Walking a nanobody across the surface of an anti-sigma factor antagonist

The most distinctive residue at this site is a phenylalanine near the target's C-terminal end, an aromatic ring that the binder can reach from outside. It sits among leucines and a tyrosine, and together they make a greasy patch with polar groups around its edge. The target is an anti-sigma factor antagonist from Lachnospiraceae, one of a family of bacterial proteins that help control transcription by binding the partners that hold sigma factors in check.

Target sequence: MTVEKEQNGDTLIVKICGSVDANTANDLRSELIDEFDDVRLVHFNMKDMDYISSAGLRVILEVYQILEEKEGKLIIENVREEIRDIFELTGFPKYMEFRY

The binder is a nanobody, a single antibody domain that meets its target mainly through three loops, CDR1, CDR2 and CDR3. Residues are numbered sequentially along each chain, not by an antibody scheme.

Starting nanobody: QVQLQESGGGLVQTGGSLRLSCKASGRTFDLNTMAWSRQAPGKQREFVASIVLLLNNTYYSGSVKGRFTVSRDNAKETVYLQMNDLKPEDSAVYYCAASEEVPGPPNLGAYQYWGRGTQVTVSS

This is the structural model for those sequences.
Amino acid sequence: MTVEKEQNGDTLIVKICGSVDANTANDLRSELIDEFDDVRLVHFNMKDMDYISSAGLRVILEVYQILEEKEGKLIIENVREEIRDIFELTGFPKYMEFRY
Amino acid sequence: QVQLQESGGGLVQTGGSLRLSCKASGRTFDLNTMAWSRQAPGKQREFVASIVLLLNNTYYSGSVKGRFTVSRDNAKETVYLQMNDLKPEDSAVYYCAASEEVPGPPNLGAYQYWGRGTQVTVSS
Repeated sequence: MTVEKEQNGDTLIVKICGSVDANTANDLRSELIDEFDDVRLVHFNMKDMDYISSAGLRVILEVYQILEEKEGKLIIENVREEIRDIFELTGFPKYMEFRY
Repeated sequence: QVQLQESGGGLVQTGGSLRLSCKASGRTFDLNTMAWSRQAPGKQREFVASIVLLLNNTYYSGSVKGRFTVSRDNAKETVYLQMNDLKPEDSAVYYCAASEEVPGPPNLGAYQYWGRGTQVTVSS
């Protein structure tokens, strides 16, 4: 699993590559936890993400909650067709925006 | 290391209501989905309802939708199944199940933990 980050003003773009599982979810969290200073908008680009576990979903929810406290926004992009059902089943689209 | 205990089953007349409870104990922090299934004599176990615990998102089989409601008490690690407008075909042993992942609703094989079940009997 790799994470590429690009900040432009108050916007952070995070590209997630590979699998976010119980072994890598903490690595994802560690890449993100210190990046929210002066960030109001986060984009997760999931085009190259192959899998996400419940541990990974908890990290995404944590990021959403941090942004909500500061009236920011989370946008999730390019989730592959084979894993879209996981996000739908959690109810995430009721709270955060998904772009395909 | 997770134990599930159902309660609330019993005998009820057609058109009646019953509320089942499932209490989870043990190492429950990692649970992400809880579900209800049922099995009548001579039939295969079937999916009834589920709740994805992260945001309490719920799903129902077609045969119970609109009559049954699954809910969660976050403070007590307990999931409920409110069953209204009960019919004789709802008679079964009802089982609580839990998963550390997010199974598709009909996929009971993806649940790791199971309770012992509670009998629901709906009389004519």

The phenylalanine is the target's Phe92. In the starting model, the binder's Leu54 and Leu55, both in CDR2, pack against it. Leu54 also reaches the target's Leu57, Arg58 and Leu61, while Leu55 reaches Leu61 and Tyr95. Further along CDR2, Asn57 and Tyr59 hydrogen-bond to the target's backbone around Glu88 and Leu89. CDR1 and CDR3 meet at the target's Ser54, and Val102 of CDR3 lies on Leu89.

The structures here are modelled, and every verdict on binding is likewise a calculation, drawn from how a structure prediction model judged the interface; nothing was measured. Each mutant was built on the running best, the design that later mutants had to beat.

The first mutant carried Gly104 to Tyr, in CDR3. Glycine has no side chain to offer, and this one only grazed the target's Leu89. The change is predicted to leave binding about where it was, so the starting design remained the running best. The new tyrosine packed on the target's Asp85 and Leu89 and hydrogen-bonded to Asp85. Perhaps those contacts were offset by the cost of placing a bulky ring where a flexible glycine had been.

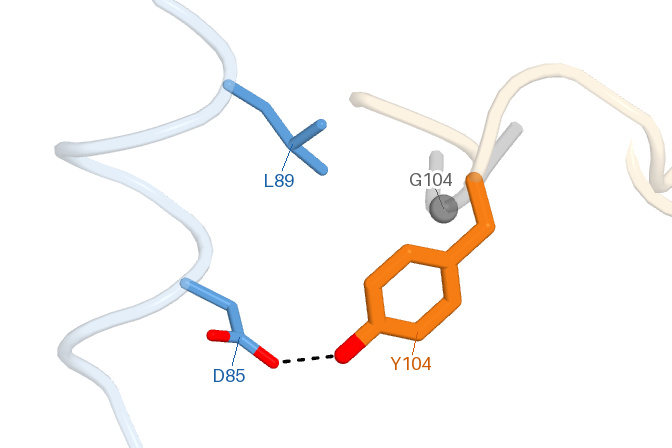
Gly104 to Tyr, with the old residue in gray, the new one in orange and the target's Asp85 and Leu89 in blue. The close-ups each come from a single predicted structure, whose polar contacts are dashed; only those that persist from model to model count as bonds in the text.

Next came Leu55 to His in CDR2. Leu55 packed on the target's Leu61, Phe92 and Tyr95. By the model, this mutant is far less likely to bind, and it was set aside. No trustworthy placement emerged for it, so its contacts can't be read. A likely reason is that histidine is more polar than leucine and suits a greasy patch poorly.

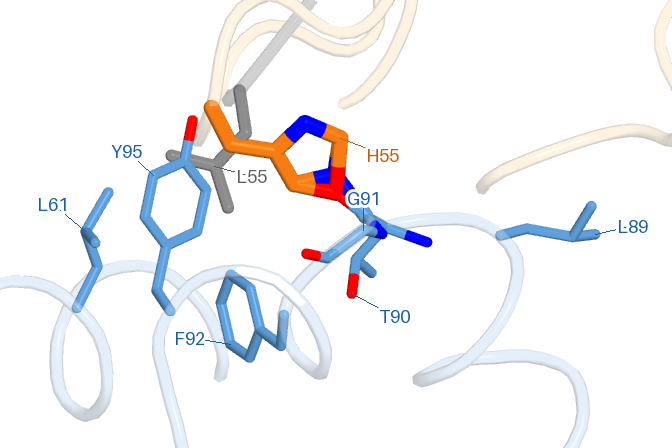
Leu55 to His, shown near the target's Leu61, Leu89, Thr90, Gly91, Phe92 and Tyr95.

In the next mutant the change was Pro103 to Val, in CDR3. The proline did no more than brush the target's Leu89. The change is predicted to boost binding, and Val103 was carried forward into a new running best. The valine still only brushed Leu89, and two contacts elsewhere were lost: the binder's Val52 on Thr90 and its Pro105 on Leu89. The contacts therefore don't explain the gain. Proline is stiffer than valine, so an effect on the loop's own shape is possible, but that is a guess.

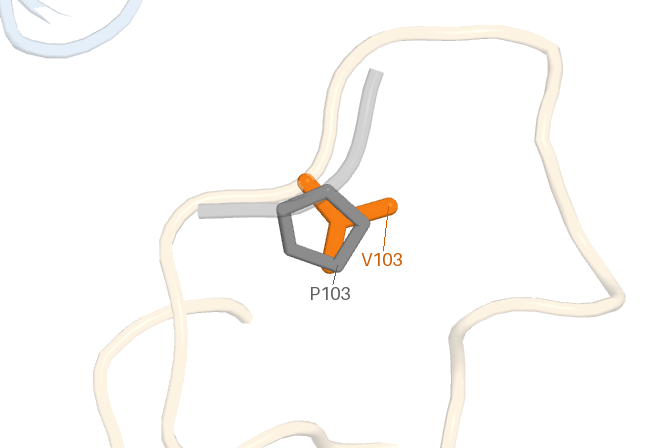
Pro103 to Val, at a spot where no target residue is close enough to be drawn.

Tyr59 to Ser followed, at the end of CDR2. Tyr59 hydrogen-bonded to the target's backbone at Glu88 and Leu89 and packed on Leu89. Predicted binding was essentially unchanged, and Tyr59 stayed. The small serine merely touched Leu89, but neighbors took up some of the work: the binder's Asn57 gained a hydrogen bond to the backbone of Glu88 and packed on Leu89, and Val102 packed on Ile86. Those gains may have made up for what the tyrosine had supplied.

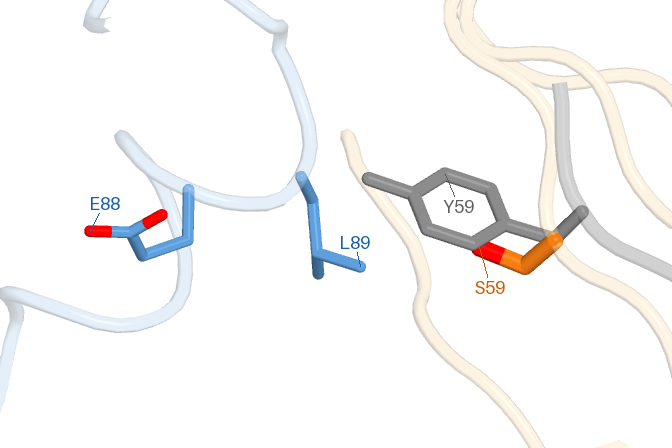
Tyr59 to Ser, beside the target's Glu88 and Leu89.

The next change was Asn32 to Asp, in CDR1. The asparagine both packed on the target's Ser54 and hydrogen-bonded to it. This mutant is more likely to bind, by the model, and Asp32 joined Val103 in the running best. The aspartate kept the hydrogen bond to Ser54 but not the packing. Elsewhere Val52 regained Thr90 and Val102 regained Ile86, while the backbone hydrogen bond from the binder's Glu100 to Ser54 disappeared. With gains and losses this mixed, the contacts give no clear reason for the improvement.

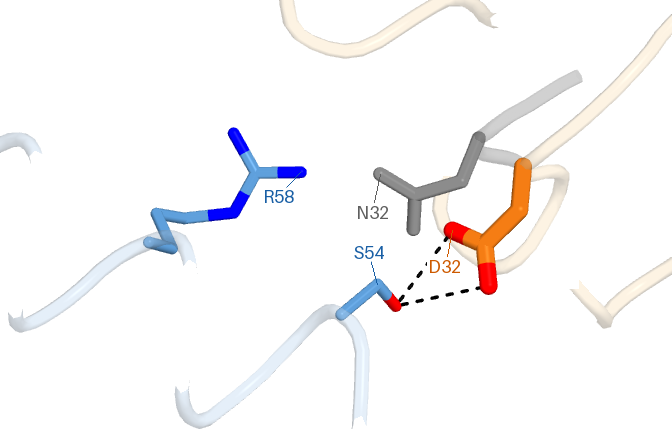
Asn32 to Asp, near the target's Ser54 and Arg58.

Val102 to Leu was a modest swap in CDR3, one greasy side chain for a slightly larger one. Val102 packed on the target's Ile86, Leu89 and Thr90. The model saw no real difference in binding, and the valine was kept. Leu102 packed on Ser54 and Thr90 instead. Both side chains are nonpolar, which may be why one could stand in for the other.

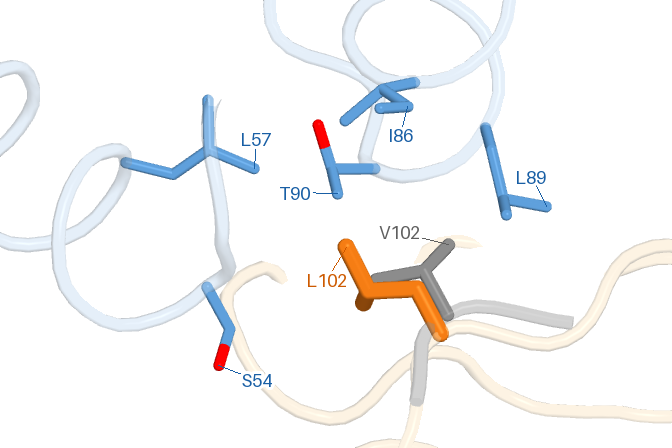
Val102 to Leu, among the target's Ser54, Leu57, Ile86, Leu89 and Thr90.

Gly104 to Tyr was then made again, this time alongside Val103 and Asp32. As before, the glycine barely met the target's Leu89. Here the change is predicted to diminish binding, and Gly104 stayed. The tyrosine packed on Leu89 but did not form the hydrogen bond to Asp85 seen in the first mutant. With less gained from the ring, the cost of replacing glycine may have told more heavily.

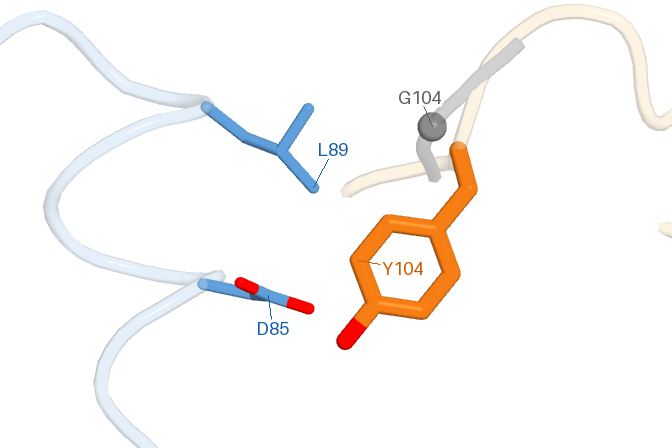
Gly104 to Tyr in the updated design, near the target's Asp85 and Leu89.

A double mutant in CDR1 paired Phe29 to Ala with Asp32 to Ala. Phe29 had no steady contact with the target, while Asp32 hydrogen-bonded to Ser54. Together the two changes are predicted to boost binding, and both were carried forward. Ala29 and Ala32 made only light contact, with Arg58 and, for Ala32, also Ser54. Around them, though, the binder's Asp30 and Leu31 gained backbone hydrogen bonds to Arg58, and Glu100 regained its backbone bond to Ser54. Val52 lost Thr90 and Val102 lost Ile86. Smaller side chains may have let the loop's backbone come closer, but this pair can't show which alanine mattered.

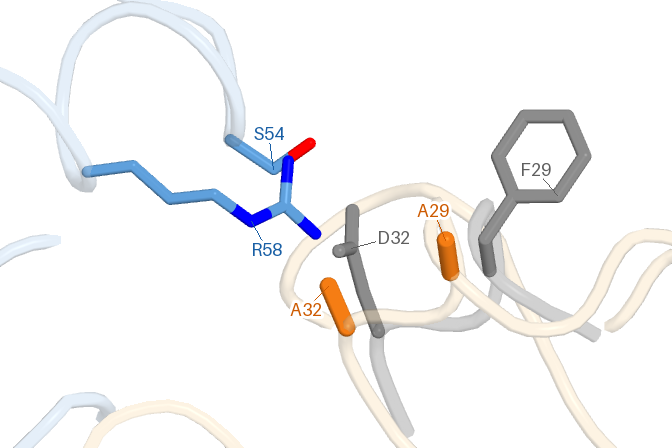
Phe29 to Ala and Asp32 to Ala, near the target's Ser54 and Arg58.

The next mutant combined Asn57 to Tyr in CDR2 with Gly104 to Tyr in CDR3. Asn57 hydrogen-bonded to the backbone of the target's Leu89 and to Lys94, and packed on Thr90 and Gly91; Gly104 just skimmed Leu89. The pair is predicted to diminish binding severely, and neither change was kept. Tyr57 still packed on Thr90, Gly91 and Lys94, but its hydrogen bonds were gone, while Tyr104 packed on Leu89. Losing those polar links may have hurt, though the blame can't be divided between the two tyrosines.

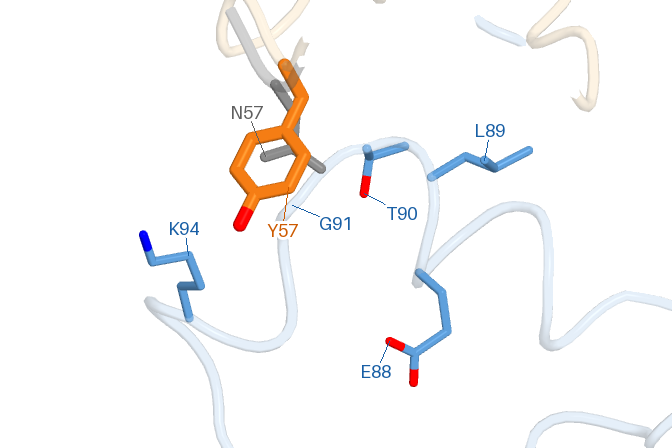
Asn57 to Tyr, beside the target's Glu88, Leu89, Thr90, Gly91 and Lys94.

Leu54 to Asp fell in the middle of CDR2. Leu54 packed on the target's Leu57, Arg58, Leu61, Thr90 and Phe92. The mutant is far less likely to bind, by the model, and Leu54 was retained. The model could not place this variant reliably, so there are no new contacts to describe. The probable trouble is a negative charge set down where the surroundings are mostly greasy.

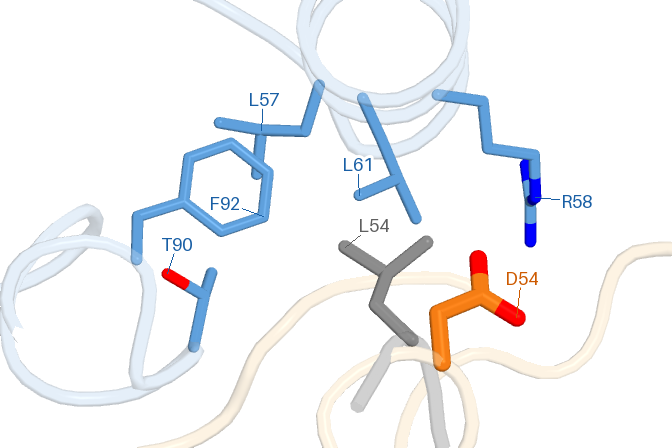
Leu54 to Asp, laid onto the earlier design's pose, with the target's Leu57, Arg58, Leu61, Thr90 and Phe92.

Another double mutant joined Leu31 to Phe in CDR1 with Pro105 to Val in CDR3. Leu31 gave a backbone hydrogen bond to the target's Arg58, and Pro105 had only a faint contact with Leu89. Binding is predicted to hold steady, and the running best was not replaced. Phe31 kept the backbone bond, and Val105 had no lasting contact. Since neither original side chain did much at the interface, it is reasonable that swapping them made little difference.

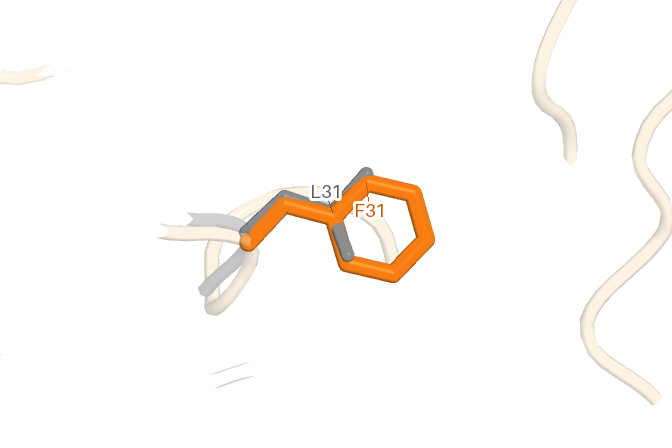
Leu31 to Phe, where no target residue is close enough to be drawn.

Leu55 to Ala came together with Pro105 to Tyr. Leu55 packed on the target's Leu61, Phe92 and Tyr95, and Pro105 made slight contact with Leu89. This combination is predicted to cut binding sharply, and it was dropped. Ala55 held on to Phe92 alone, Tyr105 found no steady partner, and the neighboring Leu54 lost its packing on Leu61 and Thr90. Alanine's small side chain probably left the greasy patch underfilled, although Tyr105 may have contributed.

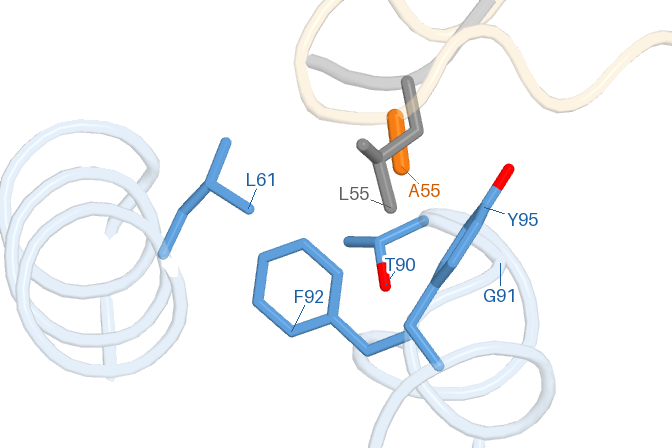
Leu55 to Ala, near the target's Leu61, Thr90, Gly91, Phe92 and Tyr95.

Leu54 to Tyr put an aromatic ring where leucine had packed on Leu57, Arg58, Leu61, Thr90 and Phe92 of the target. The change is predicted to diminish binding, and the leucine stayed. Tyr54 packed on Leu61, Thr90 and Phe92 and hydrogen-bonded to the backbone of Ser54, but no longer packed on Leu57 or Arg58. In CDR3, Glu100 lost its backbone bond to Ser54, Val102 gained one along with packing on Thr90, and Glu101 now bonded to Ser54 without using that residue's backbone. A bulkier, more polar side chain may simply suit this spot less well than leucine.

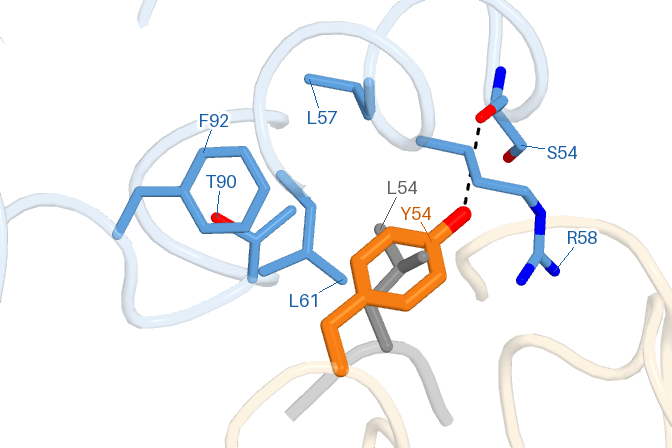
Leu54 to Tyr, among the target's Ser54, Leu57, Arg58, Leu61, Thr90 and Phe92.

Val52 to Ala trimmed a CDR2 side chain that packed on the target's Leu89. By the model the mutant is less likely to bind, so Val52 remained. Ala52 had only weak contact with Leu89 and Thr90. Val102 gained packing on Ile86 and Thr90, but Asp30 lost its backbone bond to Arg58, Leu54 its packing on Thr90, and Tyr59 its bond to the backbone of Leu89. The smaller greasy surface of alanine is a plausible cause.

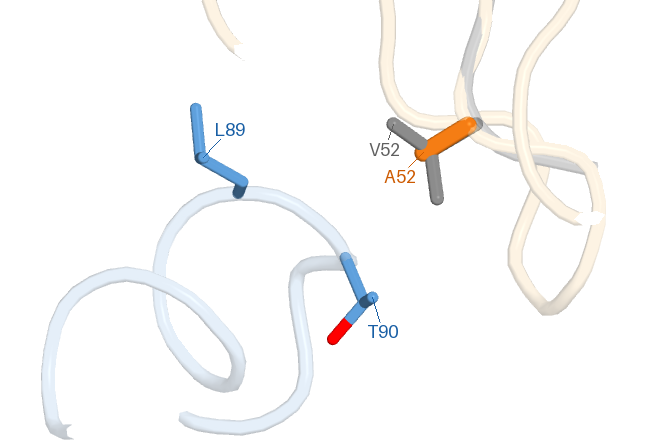
Val52 to Ala, beside the target's Leu89 and Thr90.

Asp30 to Val, in CDR1, replaced a residue whose backbone hydrogen-bonded to the target's Arg58. The model predicts much the same binding either way, and Asp30 was kept. Val30 lost that bond and touched Arg58 only lightly. This one backbone bond may therefore contribute little by itself.

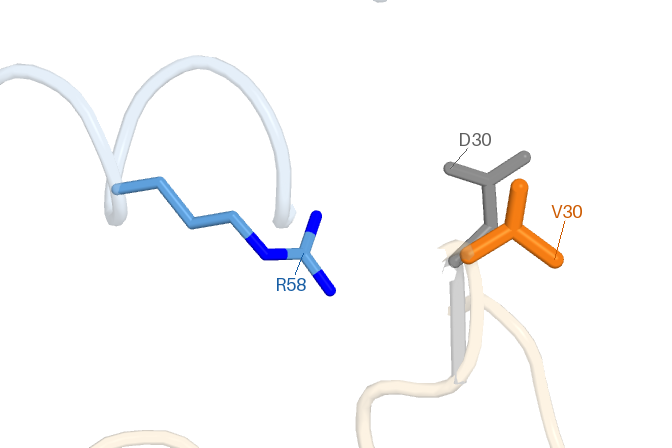
Asp30 to Val, near the target's Arg58.

With Asn57 to Thr, attention returned to the residue that hydrogen-bonded to Leu89's backbone and to Lys94, and packed on Thr90 and Gly91. Predicted binding barely moved, and the asparagine stayed. Thr57 made a single hydrogen bond, to the backbone of Thr90. Threonine is small and polar, so keeping one polar link to the target's backbone may have been enough.

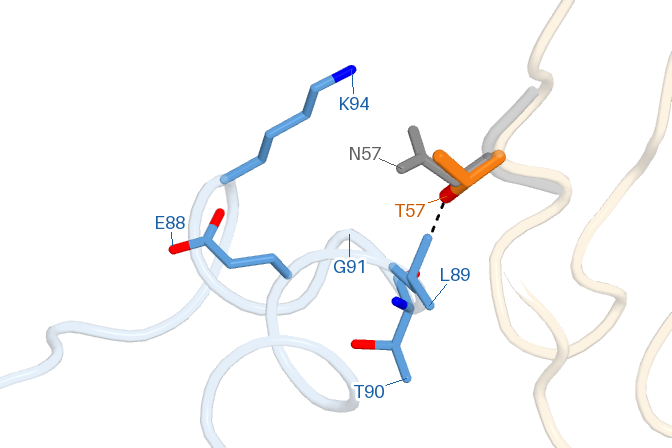
Asn57 to Thr, near the target's Glu88, Leu89, Thr90, Gly91 and Lys94.

Leu55 to Val exchanged one greasy side chain for a slightly shorter one, at the position packing on the target's Leu61, Phe92 and Tyr95. The mutant is about as likely to bind, by the model, and it did not displace the running best. Val55 kept all three contacts and added Gly91. Nearby, Val52 gained Thr90 and Leu54 lost Leu61. Valine is apparently still large and nonpolar enough to cover the patch.

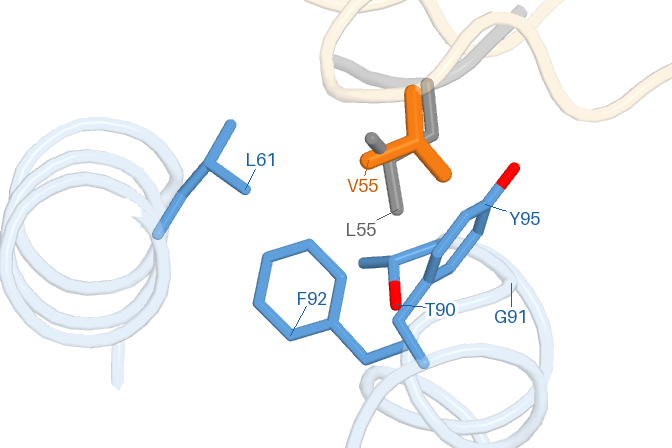
Leu55 to Val, among the target's Leu61, Thr90, Gly91, Phe92 and Tyr95.

Ala32 to Asp put the acid back into CDR1, now with Ala29 beside it. Ala32 had only light contact with the target's Ser54 and Arg58. The change is predicted to diminish binding, and Ala32 stayed. Asp32 formed a hydrogen bond to Ser54 and a salt bridge with Arg58, yet Asp30 and Leu31 both lost their backbone bonds to Arg58. Val52 gained Thr90, Val102 gained Ile86 and Thr90, and Leu54 lost Thr90. The new charged contact may not have repaid the loss of the backbone ones.

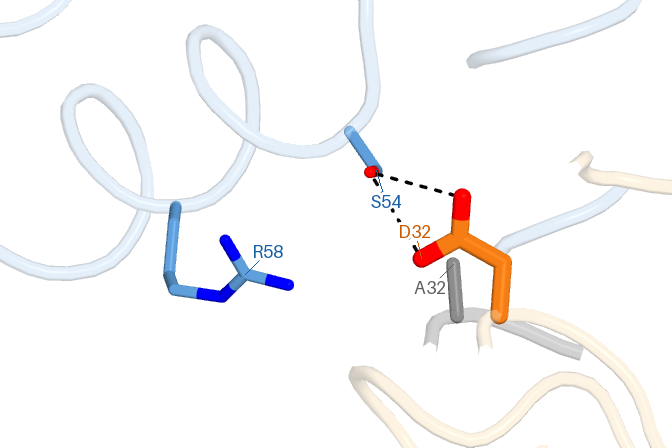
Ala32 to Asp, beside the target's Ser54 and Arg58.

Val102 to Ala shortened the CDR3 side chain that packed on the target's Leu89. Binding is predicted to fall steeply, and Val102 was retained. Ala102 still packed on Leu89, while Val52 gained Thr90 and Leu55 gained Thr90 and Gly91. Against that, the backbone bonds from Asp30 and Leu31 to Arg58 and from Glu100 to Ser54 all vanished. Alanine's smaller nonpolar surface may have held CDR3 less firmly.

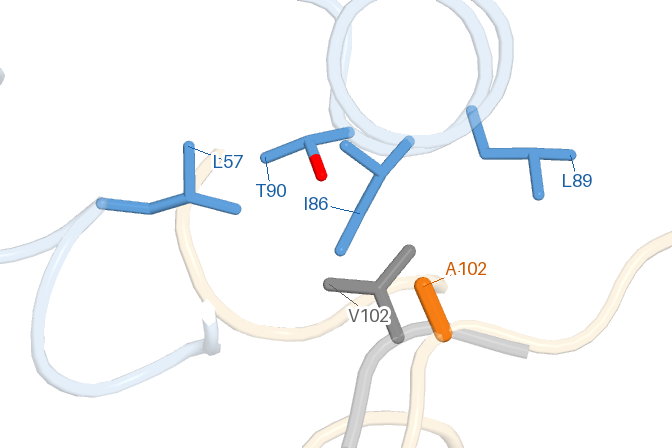
Val102 to Ala, near the target's Leu57, Ile86, Leu89 and Thr90.

No further mutants were made. The overall best is the running best that emerged from the CDR1 double mutant, which differs from the starting nanobody by Phe29 to Ala, Asn32 to Ala and Pro103 to Val. Its predicted binding is much stronger than the starting design's, and the model is confident of its interface.

Final nanobody: QVQLQESGGGLVQTGGSLRLSCKASGRTADLATMAWSRQAPGKQREFVASIVLLLNNTYYSGSVKGRFTVSRDNAKETVYLQMNDLKPEDSAVYYCAASEEVVGPPNLGAYQYWGRGTQVTVSS

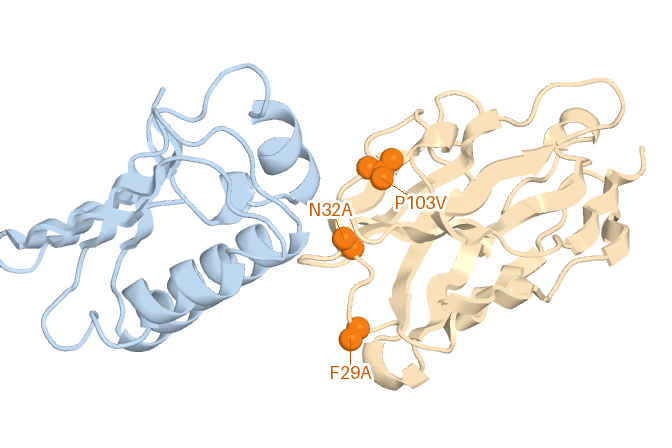
The whole final complex, with the target in pale blue, the binder in pale orange and the side chains that differ from the start as orange spheres.

What this target wants, as far as the predictions go, is first a greasy CDR2 surface over Phe92 and its neighbors. They favor leucine at binder position 54, where aspartate was far worse and tyrosine worse. At position 55 they favor leucine or valine; histidine fared very badly, and alanine did too, though only alongside another change. Valine at position 52 is preferred to alanine. At position 102, valine or leucine will do, while alanine looks costly.

Around the edge of the patch, the predictions favor a small polar side chain at position 57 that can hydrogen-bond to the target's backbone near Leu89 and Thr90. Asparagine and threonine both served; tyrosine looks risky, though it was tested only with a second change. Position 59 is more forgiving, since serine matched tyrosine. Glycine is the safer choice at 104, where tyrosine never helped.

In CDR1, alanine at position 32 is favored over aspartate once Ala29 is present, even though aspartate had earlier improved on asparagine. The share owed to Ala29 remains unknown. Valine at 103 is favored over proline for reasons the contacts don't show. The main things to avoid are charge or strong polarity against the Phe92 patch, side chains too small to cover it, and the assumption that an added hydrogen bond or salt bridge must strengthen the predicted binding.